# Minibinder designs against the reverse transcriptase zinc-binding domain-containing protein of Aegilops tauschii subsp. strangulata

Target sequence: MNAKFFLWLVSLDRCWSAERRARHGLPHDPHCKLCDQEFETMDHLLVQCVFSRITWHEILSWCRLPVPLPDANSSFFAWWSALLAASPASPRKGLNSLVALTAWSIWKHRNAALFDDLRPSTDALVHTIKEEARLWSRAGALGLAFIIPIT

Starting binder: MSEEEERDRIIDEAIEVVEEMIEIIESEPEPSERMLADLDFALFMLQIVLADEDGDIPLRPEYLPKEIARGNTPELYERLKRLYELLEELRRRR

The two are predicted to dock like this:
């Protein structure tokens, strides 16, 4: 099931990217709004960008998770899979939730920067992620509750 | 009907919704960056929910639909709402 979906995504990405560029005549690749240094791709935005890597460092350090950080050559889903495979079983569920929340929050921050003229800030983003993690924990994300620091 | 068959049906429907969103964007003569971001977000949401086989990741309706809806066309918004409904159903059936 997951393998079928993954193969569908790979097929879609090839067709979509080529057809979309040709059909819509996009004038240039946009630069990443978080770092202003590189072309934005999904993998750049989520894990390769220096802004996002600082965010990952802060969030993973906050939970004291001894996991490898992403680097400038990481693929997001490959890195995420490797994290879960290397994780002991007890924190794995919480780690999964934390990665999803952080990736989602980076995406929202990028959209706010792009569409709402928000000035990007790793401090503001990290604060938001921590507050949302506490809300998820109280709302019944028990894996997340297990790994986030007790205040 | 088995739980695996029900999940596969929902995934197939979610894929169809995403394909419809692609058609909407491809029919637009000058698509905006917001429209393209909404499609990338829909694909990201689908990947996240499918990666959460153990169901610990909450889908919080108050955050996901509001973020998507702010820049959408009505047709994209309808598809994003439908996709969200399918993803909630997948989460419940884990």

All structures and changes in binding described here were computed, not measured.

## V17I, D38E and R60L

In the starting binder, the initial baseline, Arg60 formed a salt bridge with target Glu132 and lay against target Trp136. Val17 and Asp38 had no stable contacts. The substitutions were a predicted non-event for binding, and the baseline stood. Leu60 still touched Trp136, suggesting that the salt bridge was dispensable.

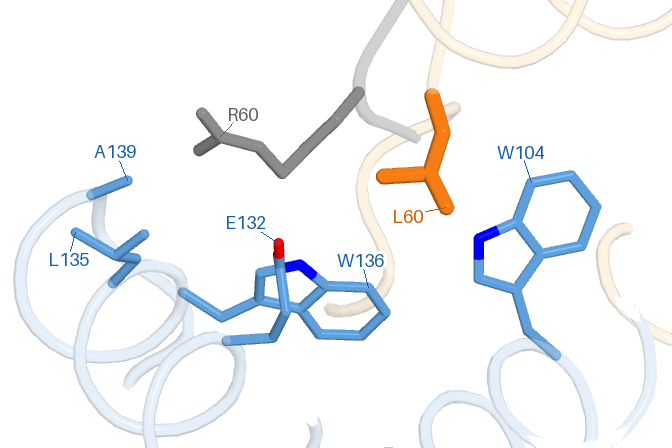
R60L near target Glu132 and Trp136, with the old side chain gray, the new one orange and target residues blue. These views use one predicted model apiece and draw its polar contacts as dashes; some don't hold up in repeat predictions, and the text doesn't count them.

## Q47R and A51P

On binder helix 2, Gln47 touched target Phe5, Leu9 and Phe77, and Ala51 touched target Trp80. With both replaced, the target was predicted to be engaged about as well as by the baseline, which was kept. Neither new residue held a contact and the binder docked differently, so the tie said little about the original pose.

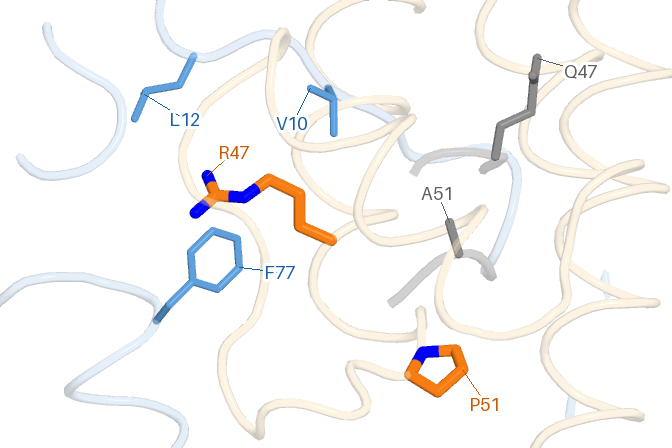
Q47R and A51P near target Val10, Leu12 and Phe77, with the old binder superimposed on the new pose.

## E33L, F41Y and F44A

Binder Phe41 rested on target Trp104 and Trp107, and Phe44 on target Leu46, Phe76, Phe77 and Ala103. Glu33 had no lasting partner. Edited this way, the binder was predicted to bind less strongly, and the design was dropped. No reliable pose emerged. Removing the Phe44 ring from its hydrophobic patch was a plausible cause, though not tested alone.

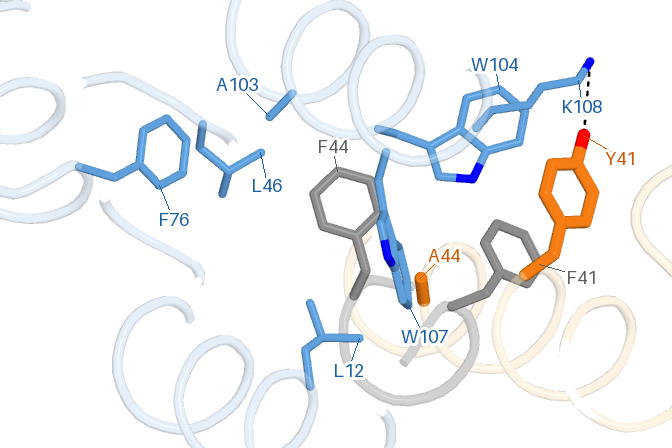
F44A and F41Y near target Leu46, Phe76, Trp104 and Trp107.

## L46E and E53H

Binder Leu46 touched target Phe5, while Glu53 made no regular contact. Predicted binding came out weaker than for the baseline, which stayed. The pose was uncertain, perhaps because a carboxylate is costly to bury against an aromatic ring.

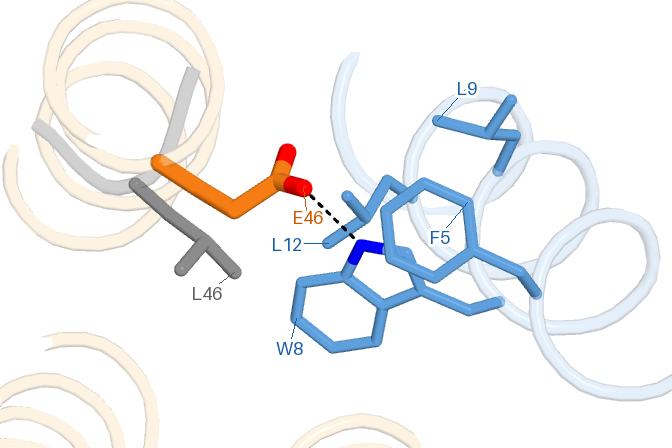
L46E near target Phe5, Trp8, Leu9 and Leu12.

## K66E and R94Q

Neither binder Lys66, on helix 3, nor the terminal Arg94 consistently touched the target. The computed outcome was no real change in binding, and the baseline remained. Both replacements also stayed off the interface, which probably explained the tolerance.

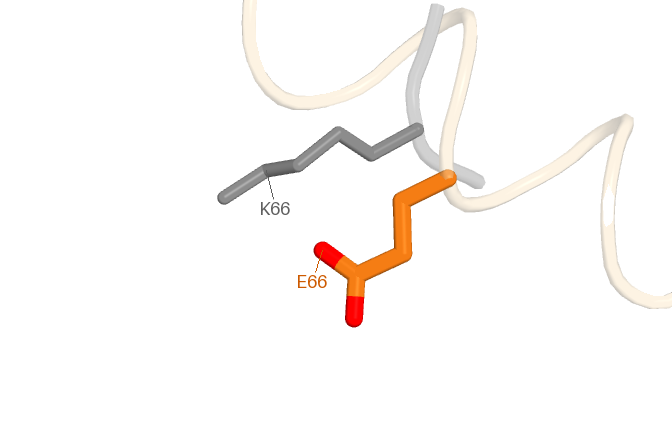
K66E, with no target residue close enough to draw.

## Q47E and D52E

Binder Gln47 lay against target Phe5, Leu9 and Phe77, and Asp52 grazed target Asn96. The predicted effect on binding was unfavorable, and neither substitution was kept. The binder could not be placed reliably. A negative charge may have suited those nonpolar neighbors poorly, although D52E could also have contributed.

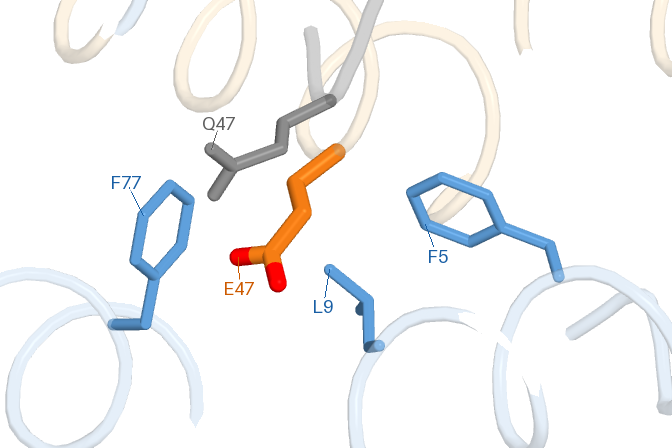
Q47E near target Phe5, Leu9 and Phe77.

## R34Q, F41L and L64Y

Binder Arg34 touched target Phe115, Phe41 touched target Trp104 and Trp107, and Leu64 had no stable contact. By prediction, the substitutions made little difference to binding, leaving the baseline unchanged. Gln34 and Leu41 kept the same partners, and Tyr64 reached Trp104. Position 41 apparently did not need an aromatic ring.

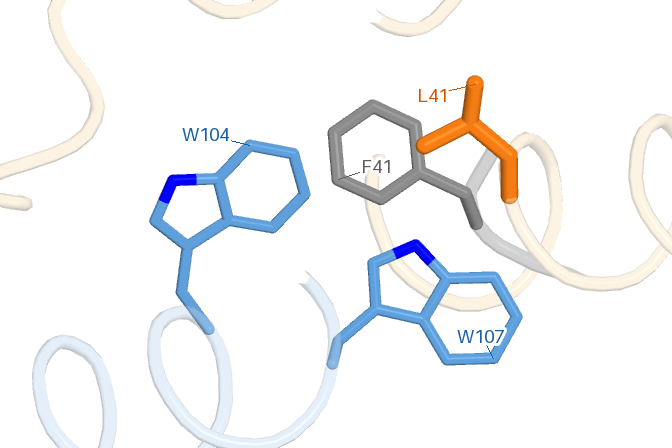
F41L beside target Trp104 and Trp107.

## F41V and M45F

Binder Phe41 sat against target Trp104 and Trp107, while Met45, one helical turn along, had no steady partner. With these substitutions in place, the target was predicted to be engaged far better, and the design became the baseline.

Val41 touched target Trp107 and Lys108, and Phe45 met target Trp104 and Trp136. Nearby, binder Arg34 gained a salt bridge to target Asp116, and the backbone of binder Ala37 hydrogen-bonded to target Asn111. The smaller valine may have let the helix settle while the new ring covered two tryptophans, but neither substitution was isolated.

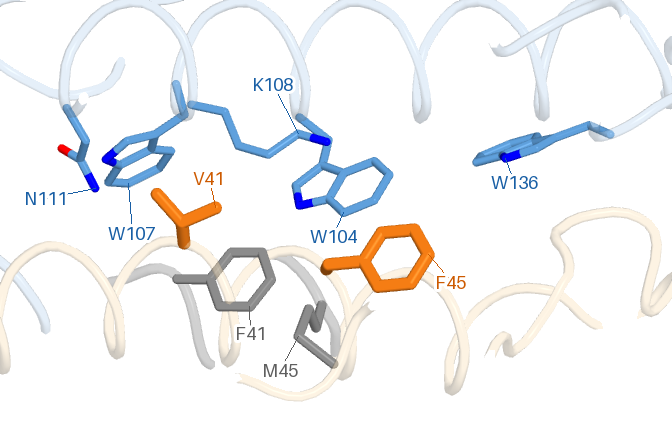
F41V and M45F near target Trp104, Trp107, Lys108 and Trp136.

## R60L and Y63F

Binder Arg60 now only brushed target Leu135 and Ala139. In the same loop, Tyr63 touched target Trp104 and hydrogen-bonded to target Glu132 and Trp136. The edited binder was predicted to bind about as strongly and was not adopted. Phe63 lost the hydrogen bonds but lay against both tryptophans, suggesting that the ring supplied much of this position's value.

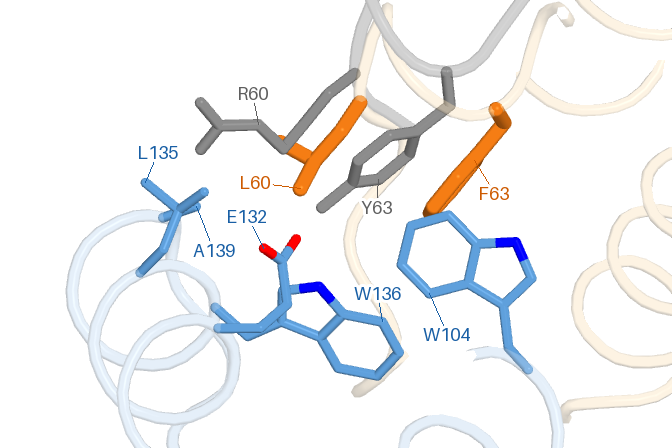
Y63F and R60L near target Trp104, Glu132 and Trp136.

## P29E, Y63F and E78R

Binder Pro29 and Glu78 had no stable contacts, whereas Tyr63 bridged target Trp104, Glu132 and Trp136. Modelled binding came out weaker, so the baseline held. Phe63 touched target Trp136 and Ala139, and Glu29 and Arg78 remained unengaged. Since Y63F had been tolerated with R60L, the contacts did not clearly explain the loss.

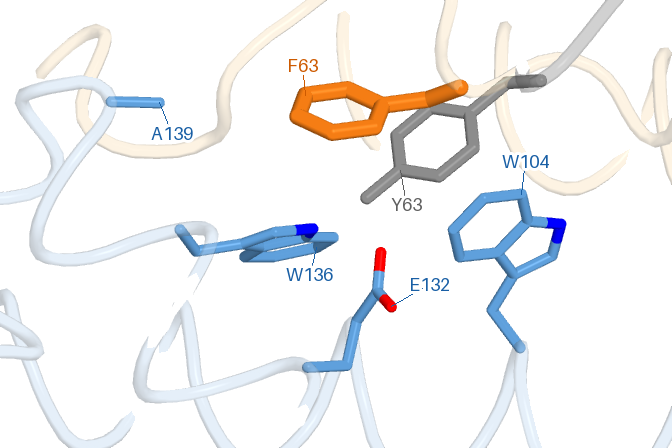
Y63F near target Trp104, Glu132, Trp136 and Ala139.

## F44A, F45M and P58G

Binder Phe44 contacted target Leu46, Phe76, Ala103, Trp104 and Trp107. Phe45 touched target Trp104 and Trp136, and Pro58 also touched Trp136. The predicted outcome was a large loss of binding, and the design was discarded. No dependable pose was found. Losing two central rings probably stripped the hydrophobic core of the interface, and glycine may have loosened the loop.

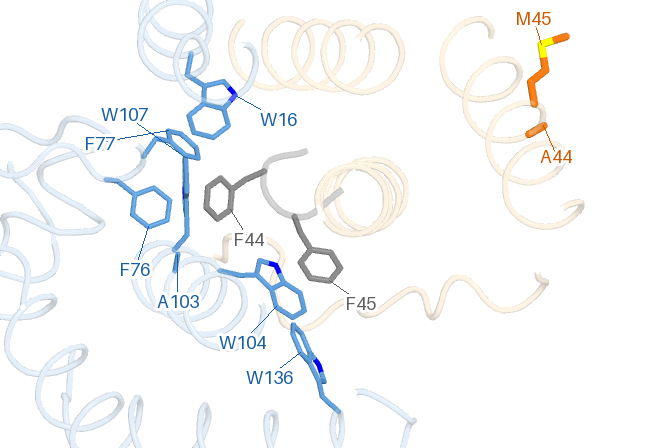
F44A and F45M superimposed on the earlier pose, near target Trp104, Trp107 and Trp136.

## D8Y, I11T and L50I

Binder Asp8 grazed target Asn2 and Lys4, while Ile11 and Leu50 both touched target Phe5. The computed effect on binding was strongly unfavorable, and the baseline was retained. The pose was unresolved. Polar threonine and a differently branched isoleucine may have disturbed the packing around Phe5, but the cause was unclear.

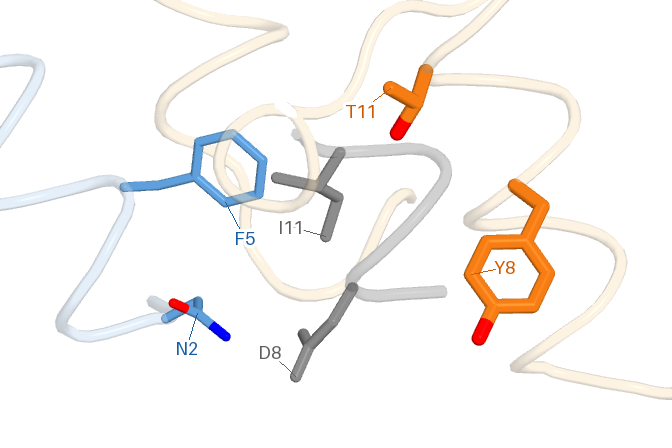
I11T and D8Y superimposed on the earlier pose, near target Asn2 and Phe5.

## L36Y and D54S

Binder Leu36 had no lasting contact in this baseline, and Asp54 lay against target Lys93. The pair was a large predicted loss for binding and was dropped. Tyr36 reached target Trp16, His24 and Leu26, and Ser54 still touched Lys93, but binder Tyr63 lost its hydrogen bond to target Glu132. Removing an acid beside the lysine, or crowding by the tyrosine, may have outweighed the added contacts.

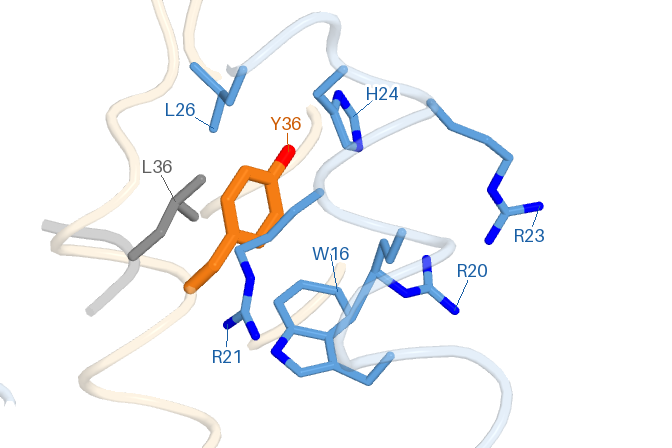
L36Y near target Trp16, His24 and Leu26.

## D38E, D40R and E53D

Binder Asp38 brushed target Asn111. Asp40 formed a salt bridge with target Arg20 and touched target Trp107. Glu53 contacted target Met1 and hydrogen-bonded to the backbone of target Asn2. With all three replaced, the target was predicted to be engaged better, and this design became the baseline.

Arg40 kept the Trp107 contact and paired with target Glu19, despite lying near the positive target Arg23. Glu38 still only brushed Asn111, and Asp53 disengaged. The longer arginine may have fitted this mixed-charge edge better, though its share of the gain was unknown.

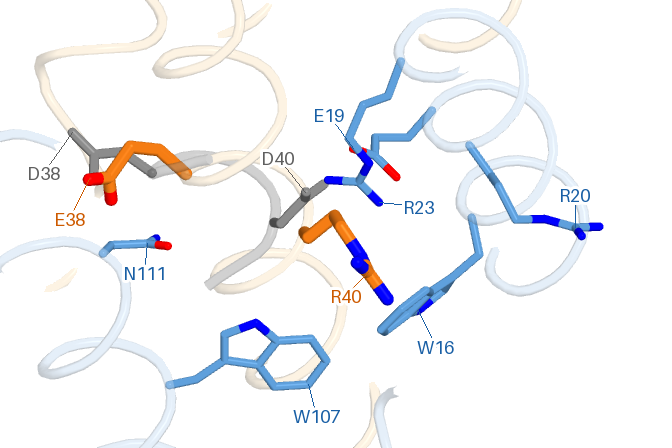
D40R and D38E near target Glu19, Arg20, Arg23, Trp107 and Asn111.

## D8N and Y63P

Binder Asp8 hydrogen-bonded to target Asn2 and touched target Lys4. Tyr63 lay against target Trp104 and hydrogen-bonded to target Glu132 and Trp136. So edited, the binder was predicted to bind far less strongly, and the baseline stayed. Neither new residue held a contact, and the pose shifted. Unlike phenylalanine, proline offered no aromatic ring and restricted the backbone, making it the likelier cause.

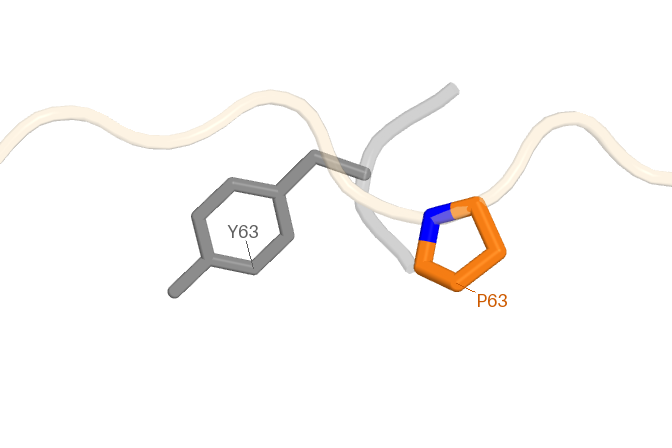
Y63P with the old binder superimposed on the new pose and no target residue close enough to draw.

## R40D and V41S

Binder Arg40 paired with target Glu19 and touched target Arg23 and Trp107, and Val41 also touched Trp107. Predicted binding came out far weaker, and the design was set aside. In a shifted pose, Asp40 formed salt bridges with target Arg20 and Arg21, and Ser41 hydrogen-bonded to target Trp107 and Asn111. Because earlier baselines had carried Asp40, the size of the loss suggested that position 41 needed a nonpolar side chain.

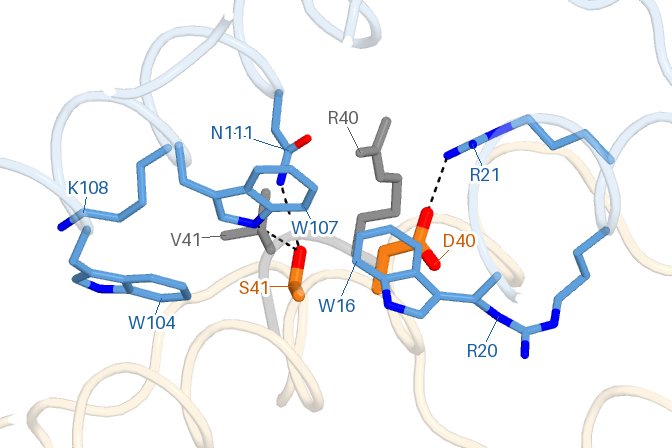
R40D and V41S near target Arg20, Arg21, Trp107 and Asn111.

## I15P and V41I

Ile15, on binder helix 1, touched target Leu7 and Trp8, and Val41 touched target Trp107. The predicted outcome was no real change in binding, so the baseline stood. Ile41 contacted target Trp107, Lys108 and Asn111, while Pro15 only grazed target Ser11. Tolerance of a helix-breaking proline hinted that helix 1 contributed little here, unless the two effects cancelled.

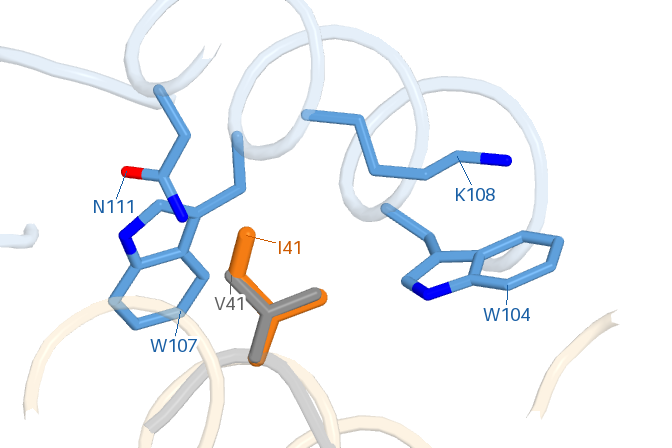
V41I near target Trp107, Lys108 and Asn111.

## D56E and L86R

Binder Asp56, in the loop after helix 2, touched target Lys93 and Ala141. Leu86, on helix 4, had no stable contact. The predicted effect on binding was favorable, and both substitutions were kept.

The pose shifted, and Glu56 retained both partners while hydrogen-bonding to the backbone of target Leu142 and Gly143. Binder Arg34 gained a hydrogen bond to the backbone of target Phe115, and helix 1 lost contacts. Glutamate's extra reach probably helped, although an indirect effect of Arg86, which stayed off the interface, could not be excluded.

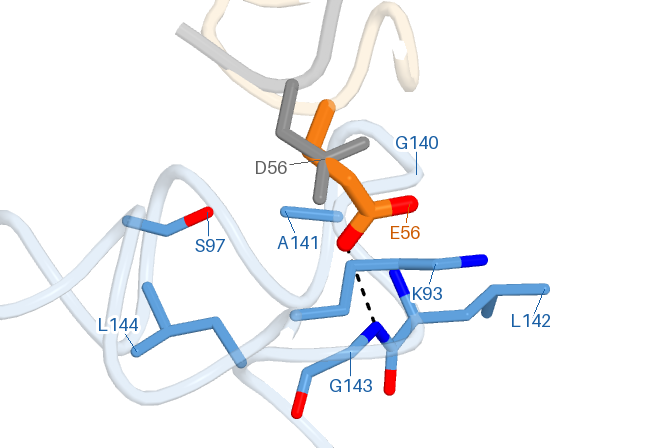
D56E near target Lys93, Ala141, Leu142 and Gly143.

## The best design and what the target favored

That last design was the best overall, with a confidently modelled interface and far better predicted binding than the start. It carried D38E, D40R, F41V, M45F, E53D, D56E and L86R.

Final binder: MSEEEERDRIIDEAIEVVEEMIEIIESEPEPSERMLAELRVALFFLQIVLADDDGEIPLRPEYLPKEIARGNTPELYERLKRLYERLEELRRRR

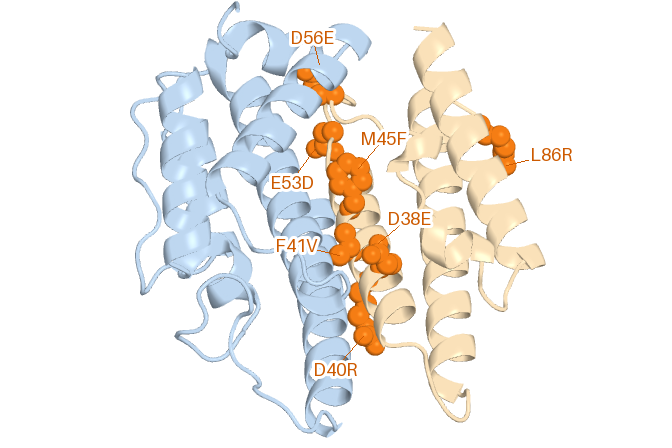
The final complex, with the target pale blue, the binder pale orange and side chains that differ from the start as orange spheres.

The predictions favored a hydrophobic face on binder helix 2. Phe44 lay among target Trp8, Leu12, Leu46, Ala103, Trp104 and Trp107, and Phe45 spanned target Trp104 and Trp136. Position 41 suited valine or isoleucine against target Trp107. In the following loop, Ile57 and Pro58 covered target Trp136, alongside an aromatic residue at 63, preferably tyrosine for its hydrogen bond to target Glu132.

Around this core, the favored design placed binder Arg34 against target Phe115 and Asp116, and acids at 54 and 56 beside target Lys93, with Glu56 reaching the backbone of the target's Leu142 and Gly143. Arg40 arrived with a predicted gain but had no listed contact in the final pose.

The predictions disfavored designs with alanine at binder position 44, serine at 41, glutamate at 46 or 47, proline at 63, or L36Y with D54S, though each was seen only in combination. Extra salt bridges and hydrogen bonds did not appear to compensate for lost nonpolar packing against the target's tryptophans.